User: What chemical problem does this site on bacterial carbon monoxide dehydrogenase pose for a 69-residue minibinder?

Target sequence: MRVDGTFSFNANPEKVWDVLLDPEALKACIPGCQSMTLTGENTYVITLTVGIAQFKGTYDGNVSIQDAQRPDHYEIHVDGKGRPGWVRGVGKIKLVDSGNSTTTVEVEGDATIGGPVFSIGSRFVPPAAKLLMGQFFNAMKKRVEGSAS

Starting binder: RRRRRRGRRERRVERAELRNQLSNVQIALELARIAREQGDDDMAREFLREAAEEGRKFRRDLVEFLDDD

Here is the predicted structure of the unmutated complex.
């Protein structure tokens, strides 16, 4: 499953980078995130609660930030599981300086999901993932643009 | 209309299909709400259309299920 998107921020790339990779910002902006705990270099254990109909449930997982080159790009590797099923994915994030203190964030995501609940509603999973990504980046945009440099 | 005796397995499959249809209505409605919150009214309307179509299908199949009892 591919999930792609582009998001515009009214801040320079270094500011956007520092917020996107801040664990407190991640915890605050990931929809349903209950906890996010550092367990190694750029590696976190997370717990989140999803509230979308039969996908509803608590998921526990790992997040790893890899191949990072500030402020240009990084990869985010995720895996998670709960009673409804499991997810595994990689997001490639690129920050492009668009001038006038504006940054464009380009996301190329690829994820795999499984489990009995996800097979029932599988046609809705790609658009749900896109909408959840939108929620995340909208929250990040507010945090980046509302914080002091 | 034709009456036929349904087996135990056939009734289980029919109930599972009804449950899946109801789940799809619920998922589509939730996605419509999220899309509207993001200001994507076109996507929200598309999900509402999908929910309505699945809901009509569910109602039709439920009536047939109850009539066969």
């Amino acid at each position: 499953m591919r999930v792609d998107g582009t998001f515009s921020f009214n801040a320079n790339p270094e500011k956007v980078w520092d917020v996107l990779l801040d664990p407190e910002a991640l915890k605050a902006c990931i929809p349903g995130c209950q906890s996010m705990t550092l367990t190694g270099e750029n590696t976190y254990v997370i717990t989140l609660t999803v509230g979308i109909a039969q996908f509803k449930g608590t998921y526990d997982g790992n997040v790893s930030i890899q191949d990072a080159q500030r402020p240009d790009h990084y990869e985010i590797h995720v895996d998670g599981k709960g009673r409804p099923g499991w997810v595994r994915g990689v997001g490639k994030i690129k920050l492009v300086d668009s001038g006038n203190s504006t940054t464009t964030v380009e996301v190329e995501g690829d994820a795999t999901i499984g489990g009995p609940v996800f097979s029932i509603g599988s046609r809705f999973v790609p658009p749900a993932a896109k909408l959840l990504m939108g929620q995340f980046f909208n929250a990040m945009k507010k945090r980046v643009e509302g914080s002091a440099s | 209309r034709r009456r036929r005796r349904r087996g135990r397995r056939e009734r289980r499959v029919e109930r599972a299909e009804l449950r899946n249809q109801l789940s799809n209505v619920q998922i589509a409605l939730e996605l419509a709400r999220i899309a509207r919150e993001q200001g994507d009214d076109d996507m929200a309307r598309e999900f509402l259309r999908e929910a309505a179509e699945e809901g009509r299908k569910f109602r039709r199949d439920l009536v047939e299920f109850l009539d066969d009892d």

Reply: The binder has to cover greasy side chains while accommodating the polar groups around them. A helical stretch of the target displays Ile120, Phe124, Pro127, Ala128 and Leu131 alongside charged Arg123, and a neighboring loop, Gly51 to Phe55, mixes hydrophobic and polar groups. The binder meets them with two helices. All structures and binding outcomes here are predictions from a modeled interface, not measurements. Each design is compared with the parent, meaning the best design so far.

User: What's the likely effect of Q26D, in the binder's first helix?

Reply: Likely no real change. Gln26 only grazes the target's Ala53, and aspartate does the same, so there seems little to gain or lose. The binder's Ser23 stops resting against the target's Gln54, at no evident cost.

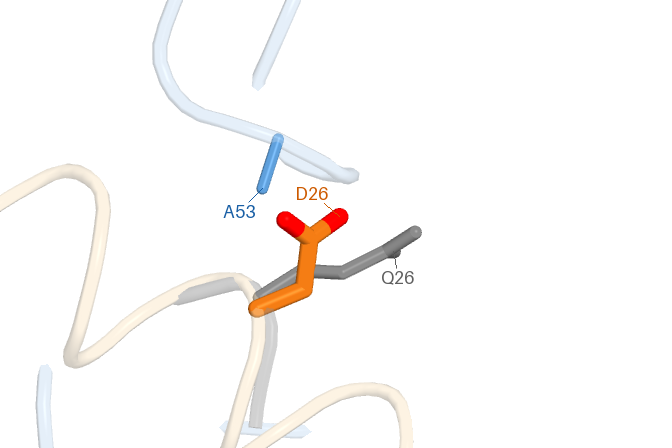
Q26D beside the target's Ala53, with the old side chain gray, the new one orange and the target's residues blue. Each close-up shows one of several predicted models, with close polar atoms joined by dashes; some don't hold up in repeat predictions, and the text doesn't count them.

User: Would you expect Q26W to loosen the binder's hold?

Reply: No, the predicted hold is about the same. Tryptophan turns the glancing contact with the target's Ala53 into real packing, but covering so small a side chain apparently adds little.

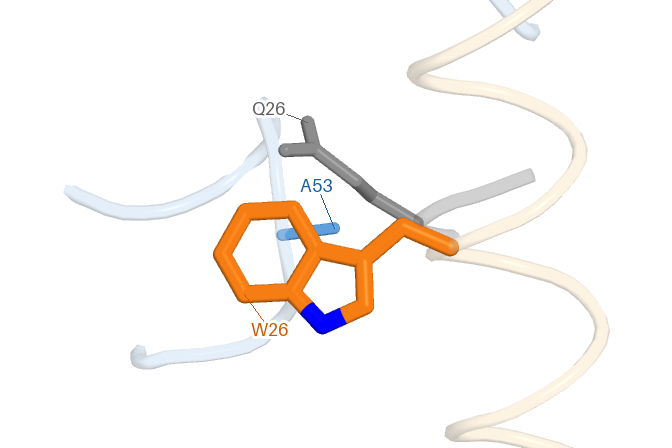
Q26W and the target's Ala53.

User: Does S23K, a turn earlier on that helix, improve binding?

Reply: No, it is predicted to be roughly neutral. Serine hydrogen-bonds to the target's Gln54. Lysine gives up that bond but lays its long chain against Gln54 and Ile120, perhaps an even trade.

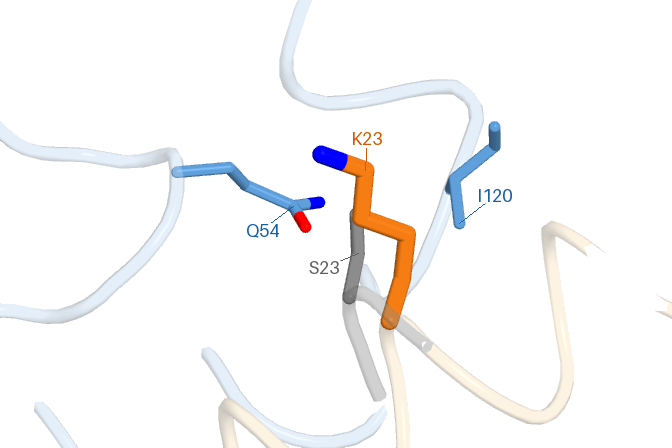
S23K with the target's Gln54 and Ile120.

User: Evaluate L31F, also in the first helix, against the parent.

Reply: It probably underperforms by a wide margin. Leu31 nestles among the target's Phe124, Ala128 and Leu131, at the heart of the greasy patch. With phenylalanine, no reliable bound arrangement emerges. The new contacts are therefore unknown, but a rigid ring may be too bulky here.

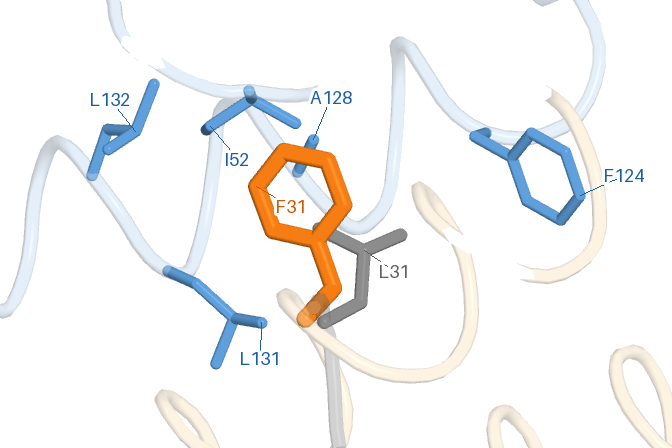
L31F amid the target's Ile52, Phe124, Ala128, Leu131 and Leu132.

User: If E37T were the only difference from the parent, would binding remain the same?

Reply: Yes, it is expected to stay about level. Glu37, on the first helix, just brushes the target's Gln135, and threonine makes no lasting contact, which suggests a peripheral position. The binder's Ser23 again loses its packing against the target's Gln54.

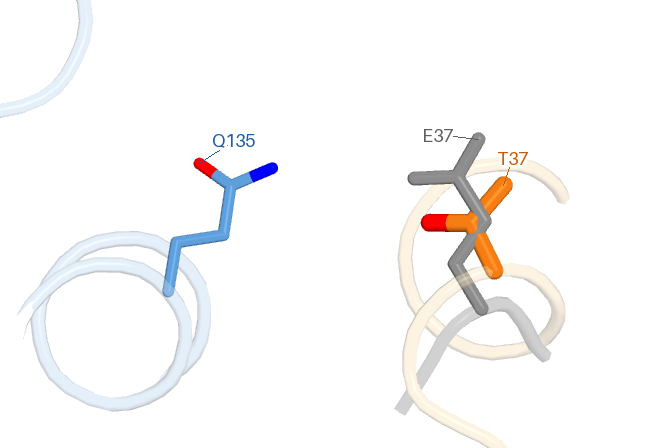
E37T near the target's Gln135.

User: Does A28I tend to improve or spoil binding?

Reply: It is predicted to spoil it badly. Ala28, on the first helix, sets its methyl group against the target's Phe124. With isoleucine the complex cannot be modeled with confidence, plausibly because a branched side chain holds the helix away from that ring.

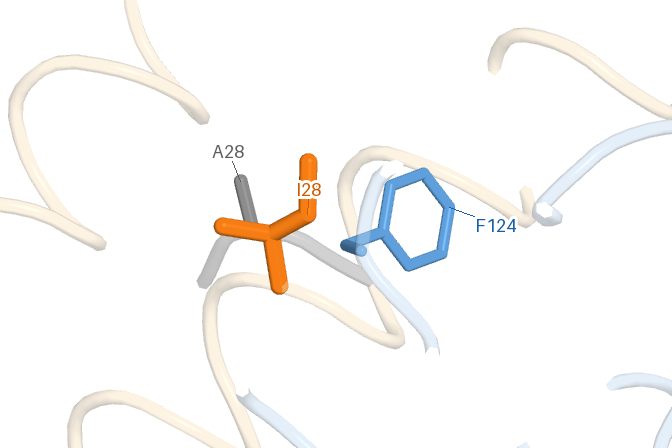
A28I and the target's Phe124.

User: What's the likely effect of A28R?

Reply: Likely a large loss in binding. Again no trustworthy complex replaces alanine's close fit against the target's Phe124. Arginine's charge could be unwelcome near the target's Arg123, but uncharged isoleucine fares badly too, so lack of room is the simpler inference.

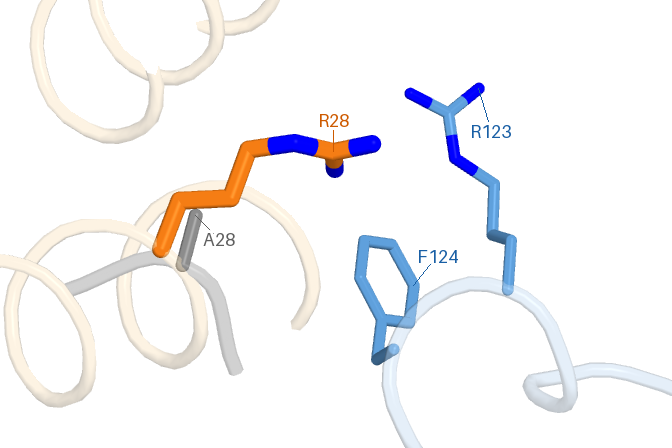
A28R with the target's Arg123 and Phe124.

User: Would you expect L31M and I34D together to loosen the hold?

Reply: Yes, the modeled hold loosens greatly. In the parent, Leu31 fills the central patch and Ile34, a turn along, touches the target's Ile52 and Leu131. The double mutant finds no convincing placement. Burying aspartate's charge among these groups would be costly, but neither mutation can be singled out.

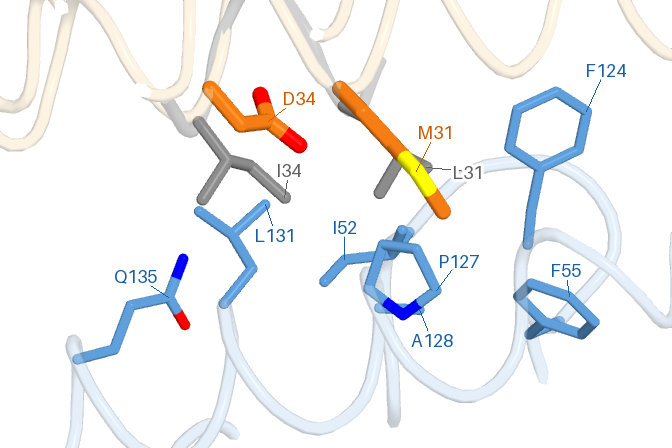
L31M and I34D among target residues including Ile52, Phe124 and Leu131.

User: Does E30D, in the first helix, improve binding?

Reply: Yes, by prediction it does, and this design becomes the parent. Glu30 only skims the target's loop from Gly51 to Ala53. Aspartate, one carbon shorter, settles against Ile52 and hydrogen-bonds to the backbone of Ala53. The charge is unchanged, so better placement of the carboxylate probably explains the gain. The binder's Phe47 also picks up the target's Leu131.

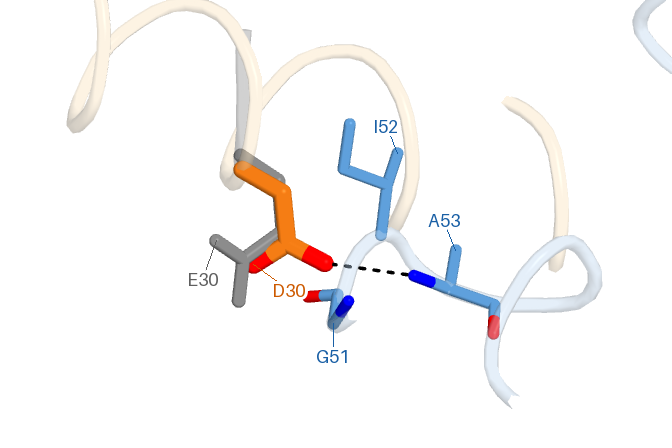
E30D beside the target's Gly51, Ile52 and Ala53.

User: Evaluate I34M against this parent.

Reply: It probably outperforms it, and is carried forward along with E30D. Methionine keeps isoleucine's contacts with the target's Ile52 and Leu131 and extends to Leu132. That flexible, hydrophobic reach seems to outweigh the packing lost elsewhere: the binder's Asp30 against Ile52, and its Ala35 and Gln38 against Leu131.

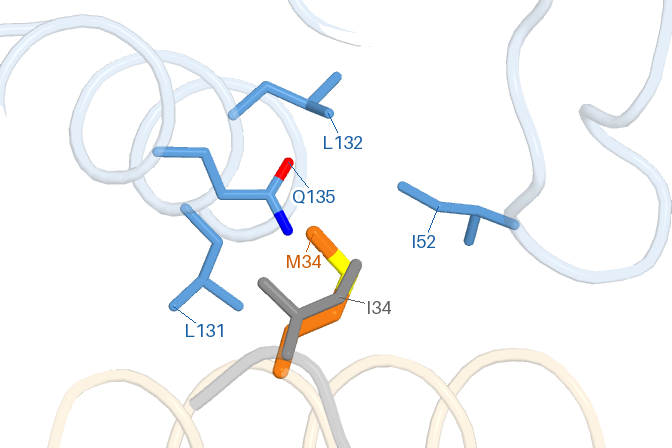
I34M with the target's Ile52, Leu131, Leu132 and Gln135.

User: If S23A and F47M were the only differences from the parent, would binding remain the same?

Reply: No, it is expected to increase, and both mutations join the parent. Ala23 still touches the target's Gln54, without serine's hydrogen bond. On the second helix, Met47 lies against the target's Phe124 and Pro127, as phenylalanine does. The binder's Ala35 regains the target's Leu131, and its Met43 reaches Pro127. The helices may settle more snugly, but the credit belongs to the pair.

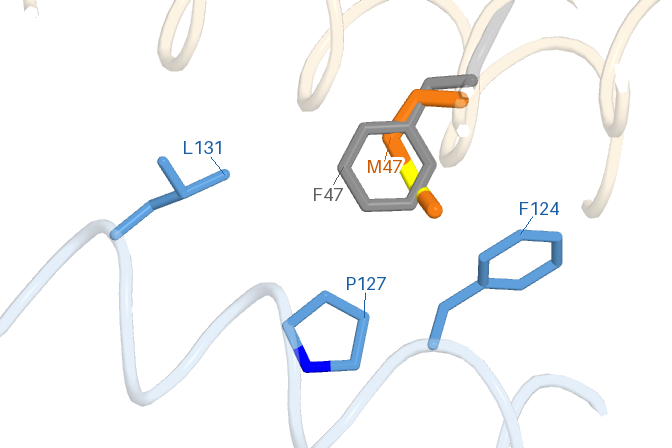
F47M with the target's Phe124, Pro127 and Leu131.

User: Does I27W, in the first helix, tend to improve or spoil binding?

Reply: In the model it tends to spoil it. Ile27 bridges the target's loop, at Ala53, Gln54 and Phe55, and its helix, at Phe124. Tryptophan keeps both phenylalanines but trades Ala53 and Gln54 for Ile52, Gly121 and Val125. The binder's Gln26 and Asp30 gain some packing against the loop, yet Asp30 loses its backbone hydrogen bond and Met34 loses Ile52. The large ring appears to disturb its neighbors' fit.

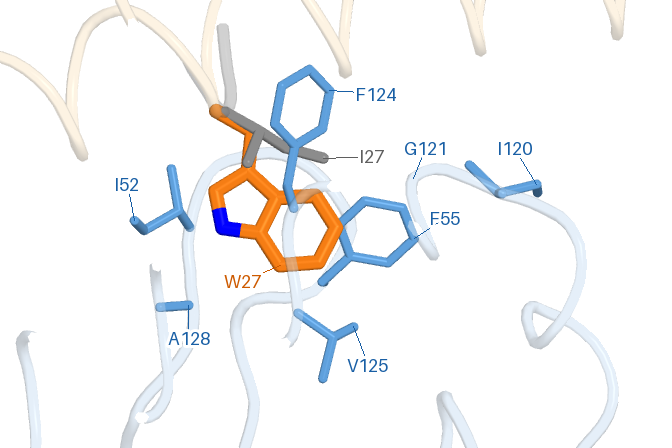
I27W among target residues including Ile52, Phe55, Gly121, Phe124 and Val125.

User: What's the likely effect of M34F?

Reply: Likely a loss in binding. Of methionine's target partners, phenylalanine retains Ile52 but lets go of Leu131 and Leu132. The binder's Ala23 and Gln38 also slip from the target's Gln54 and Gly134, respectively. A stiff ring presumably cannot follow methionine's path, however hydrophobic it is.

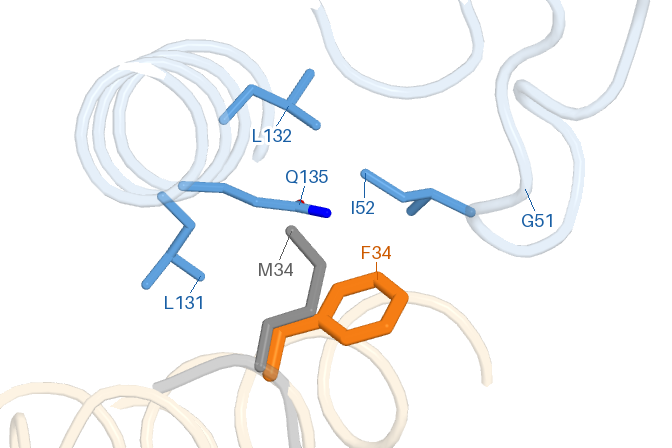
M34F with the target's Gly51, Ile52, Leu131, Leu132 and Gln135.

User: Would you expect M34T to loosen the hold?

Reply: Yes, it is predicted to loosen sharply. Threonine touches only the target's Leu131, giving up Ile52 and Leu132, and the binder's Ala23 leaves the target's Gln54. It is probably too short and polar to link loop and helix, as both isoleucine and methionine do.

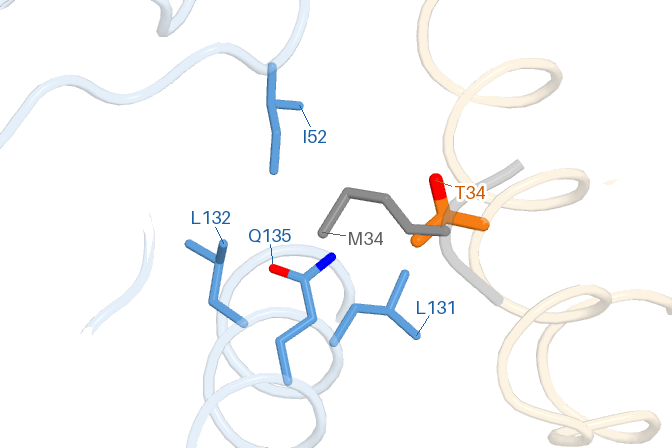
M34T with the target's Ile52, Leu131, Leu132 and Gln135.

User: Does Q26D improve binding in the current parent?

Reply: No, the computed effect is again roughly neutral. Glutamine and aspartate both make only fleeting contact with the target's Ala53, so the intervening mutations do not seem to give this position a larger role.

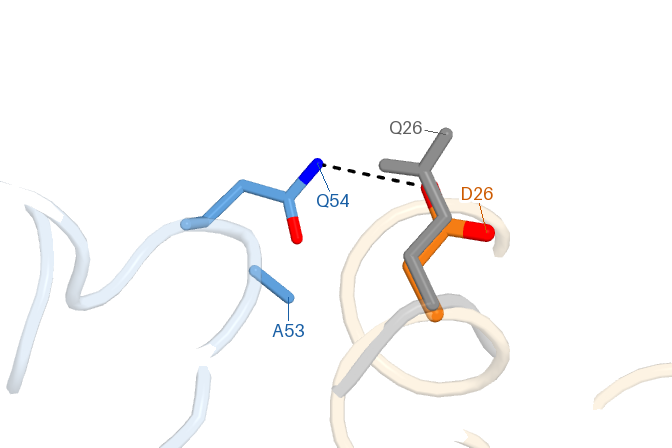
Q26D near the target's Ala53 and Gln54.

User: Evaluate N24L, in the first helix, against the parent.

Reply: It probably matches the parent, which is retained. Asn24 leans on the target's Phe124. Leucine adds Ile120, and the binder's Gln26 gains a hydrogen bond to the target's Gln54. The contacts do not explain why this brings no benefit.

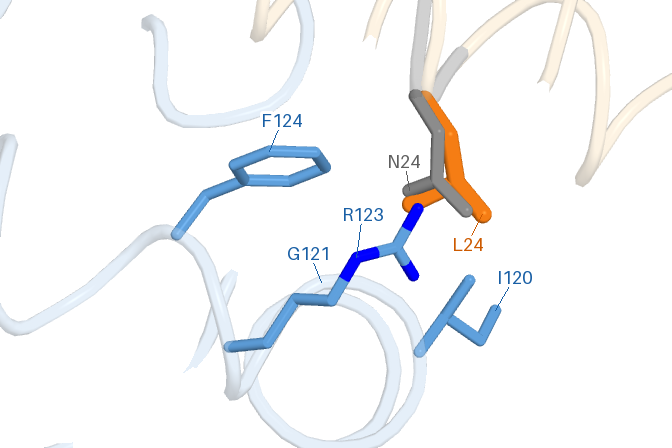
N24L with the target's Ile120, Gly121, Arg123 and Phe124.

User: Which design is best overall?

Reply: The one carrying S23A, E30D, I34M and F47M. It has a confidently modeled interface and is predicted to bind far better than the starting design.

Final binder: RRRRRRGRRERRVERAELRNQLANVQIALDLARMAREQGDDDMAREMLREAAEEGRKFRRDLVEFLDDD

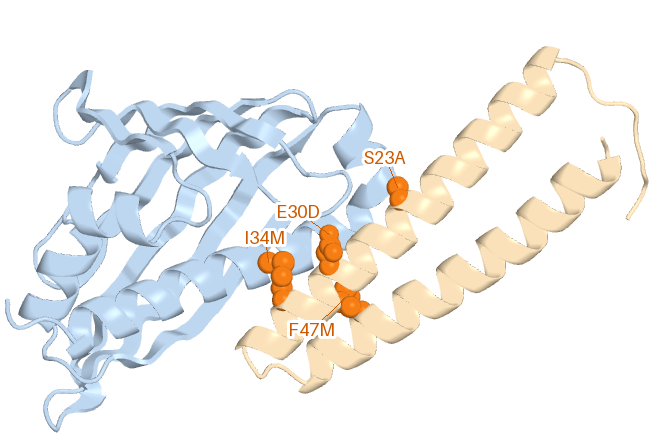
The final complex, with the target pale blue, the binder pale orange and the side chains that differ from the start as orange spheres.

User: What does this target want from a binder?

Reply: The predictions favor a closely fitted, nonaromatic hydrophobic core on the first helix: Ile27 between the target's loop and Phe124, little Ala28 against that ring, Leu31 in the central patch, and flexible Met34 spanning the target's Ile52, Leu131 and Leu132. Beside the core, they favor short Asp30, bonded to the target's Ala53 backbone.

On the second helix, Met47 covers the target's Phe124 and Pro127, though it is favored only in combination with Ala23. The binder's Glu50 and Glu54 form salt bridges with the target's Arg123, and its Gln38 bonds to the target's Leu131 backbone, but no mutation tests these.

Binder positions 23, 24, 26 and 37 tolerate the mutations tried, and extra contact there earns little on its own. The predictions argue against aromatic rings at 27, 31 or 34, bulky side chains at 28, and a short polar residue at 34.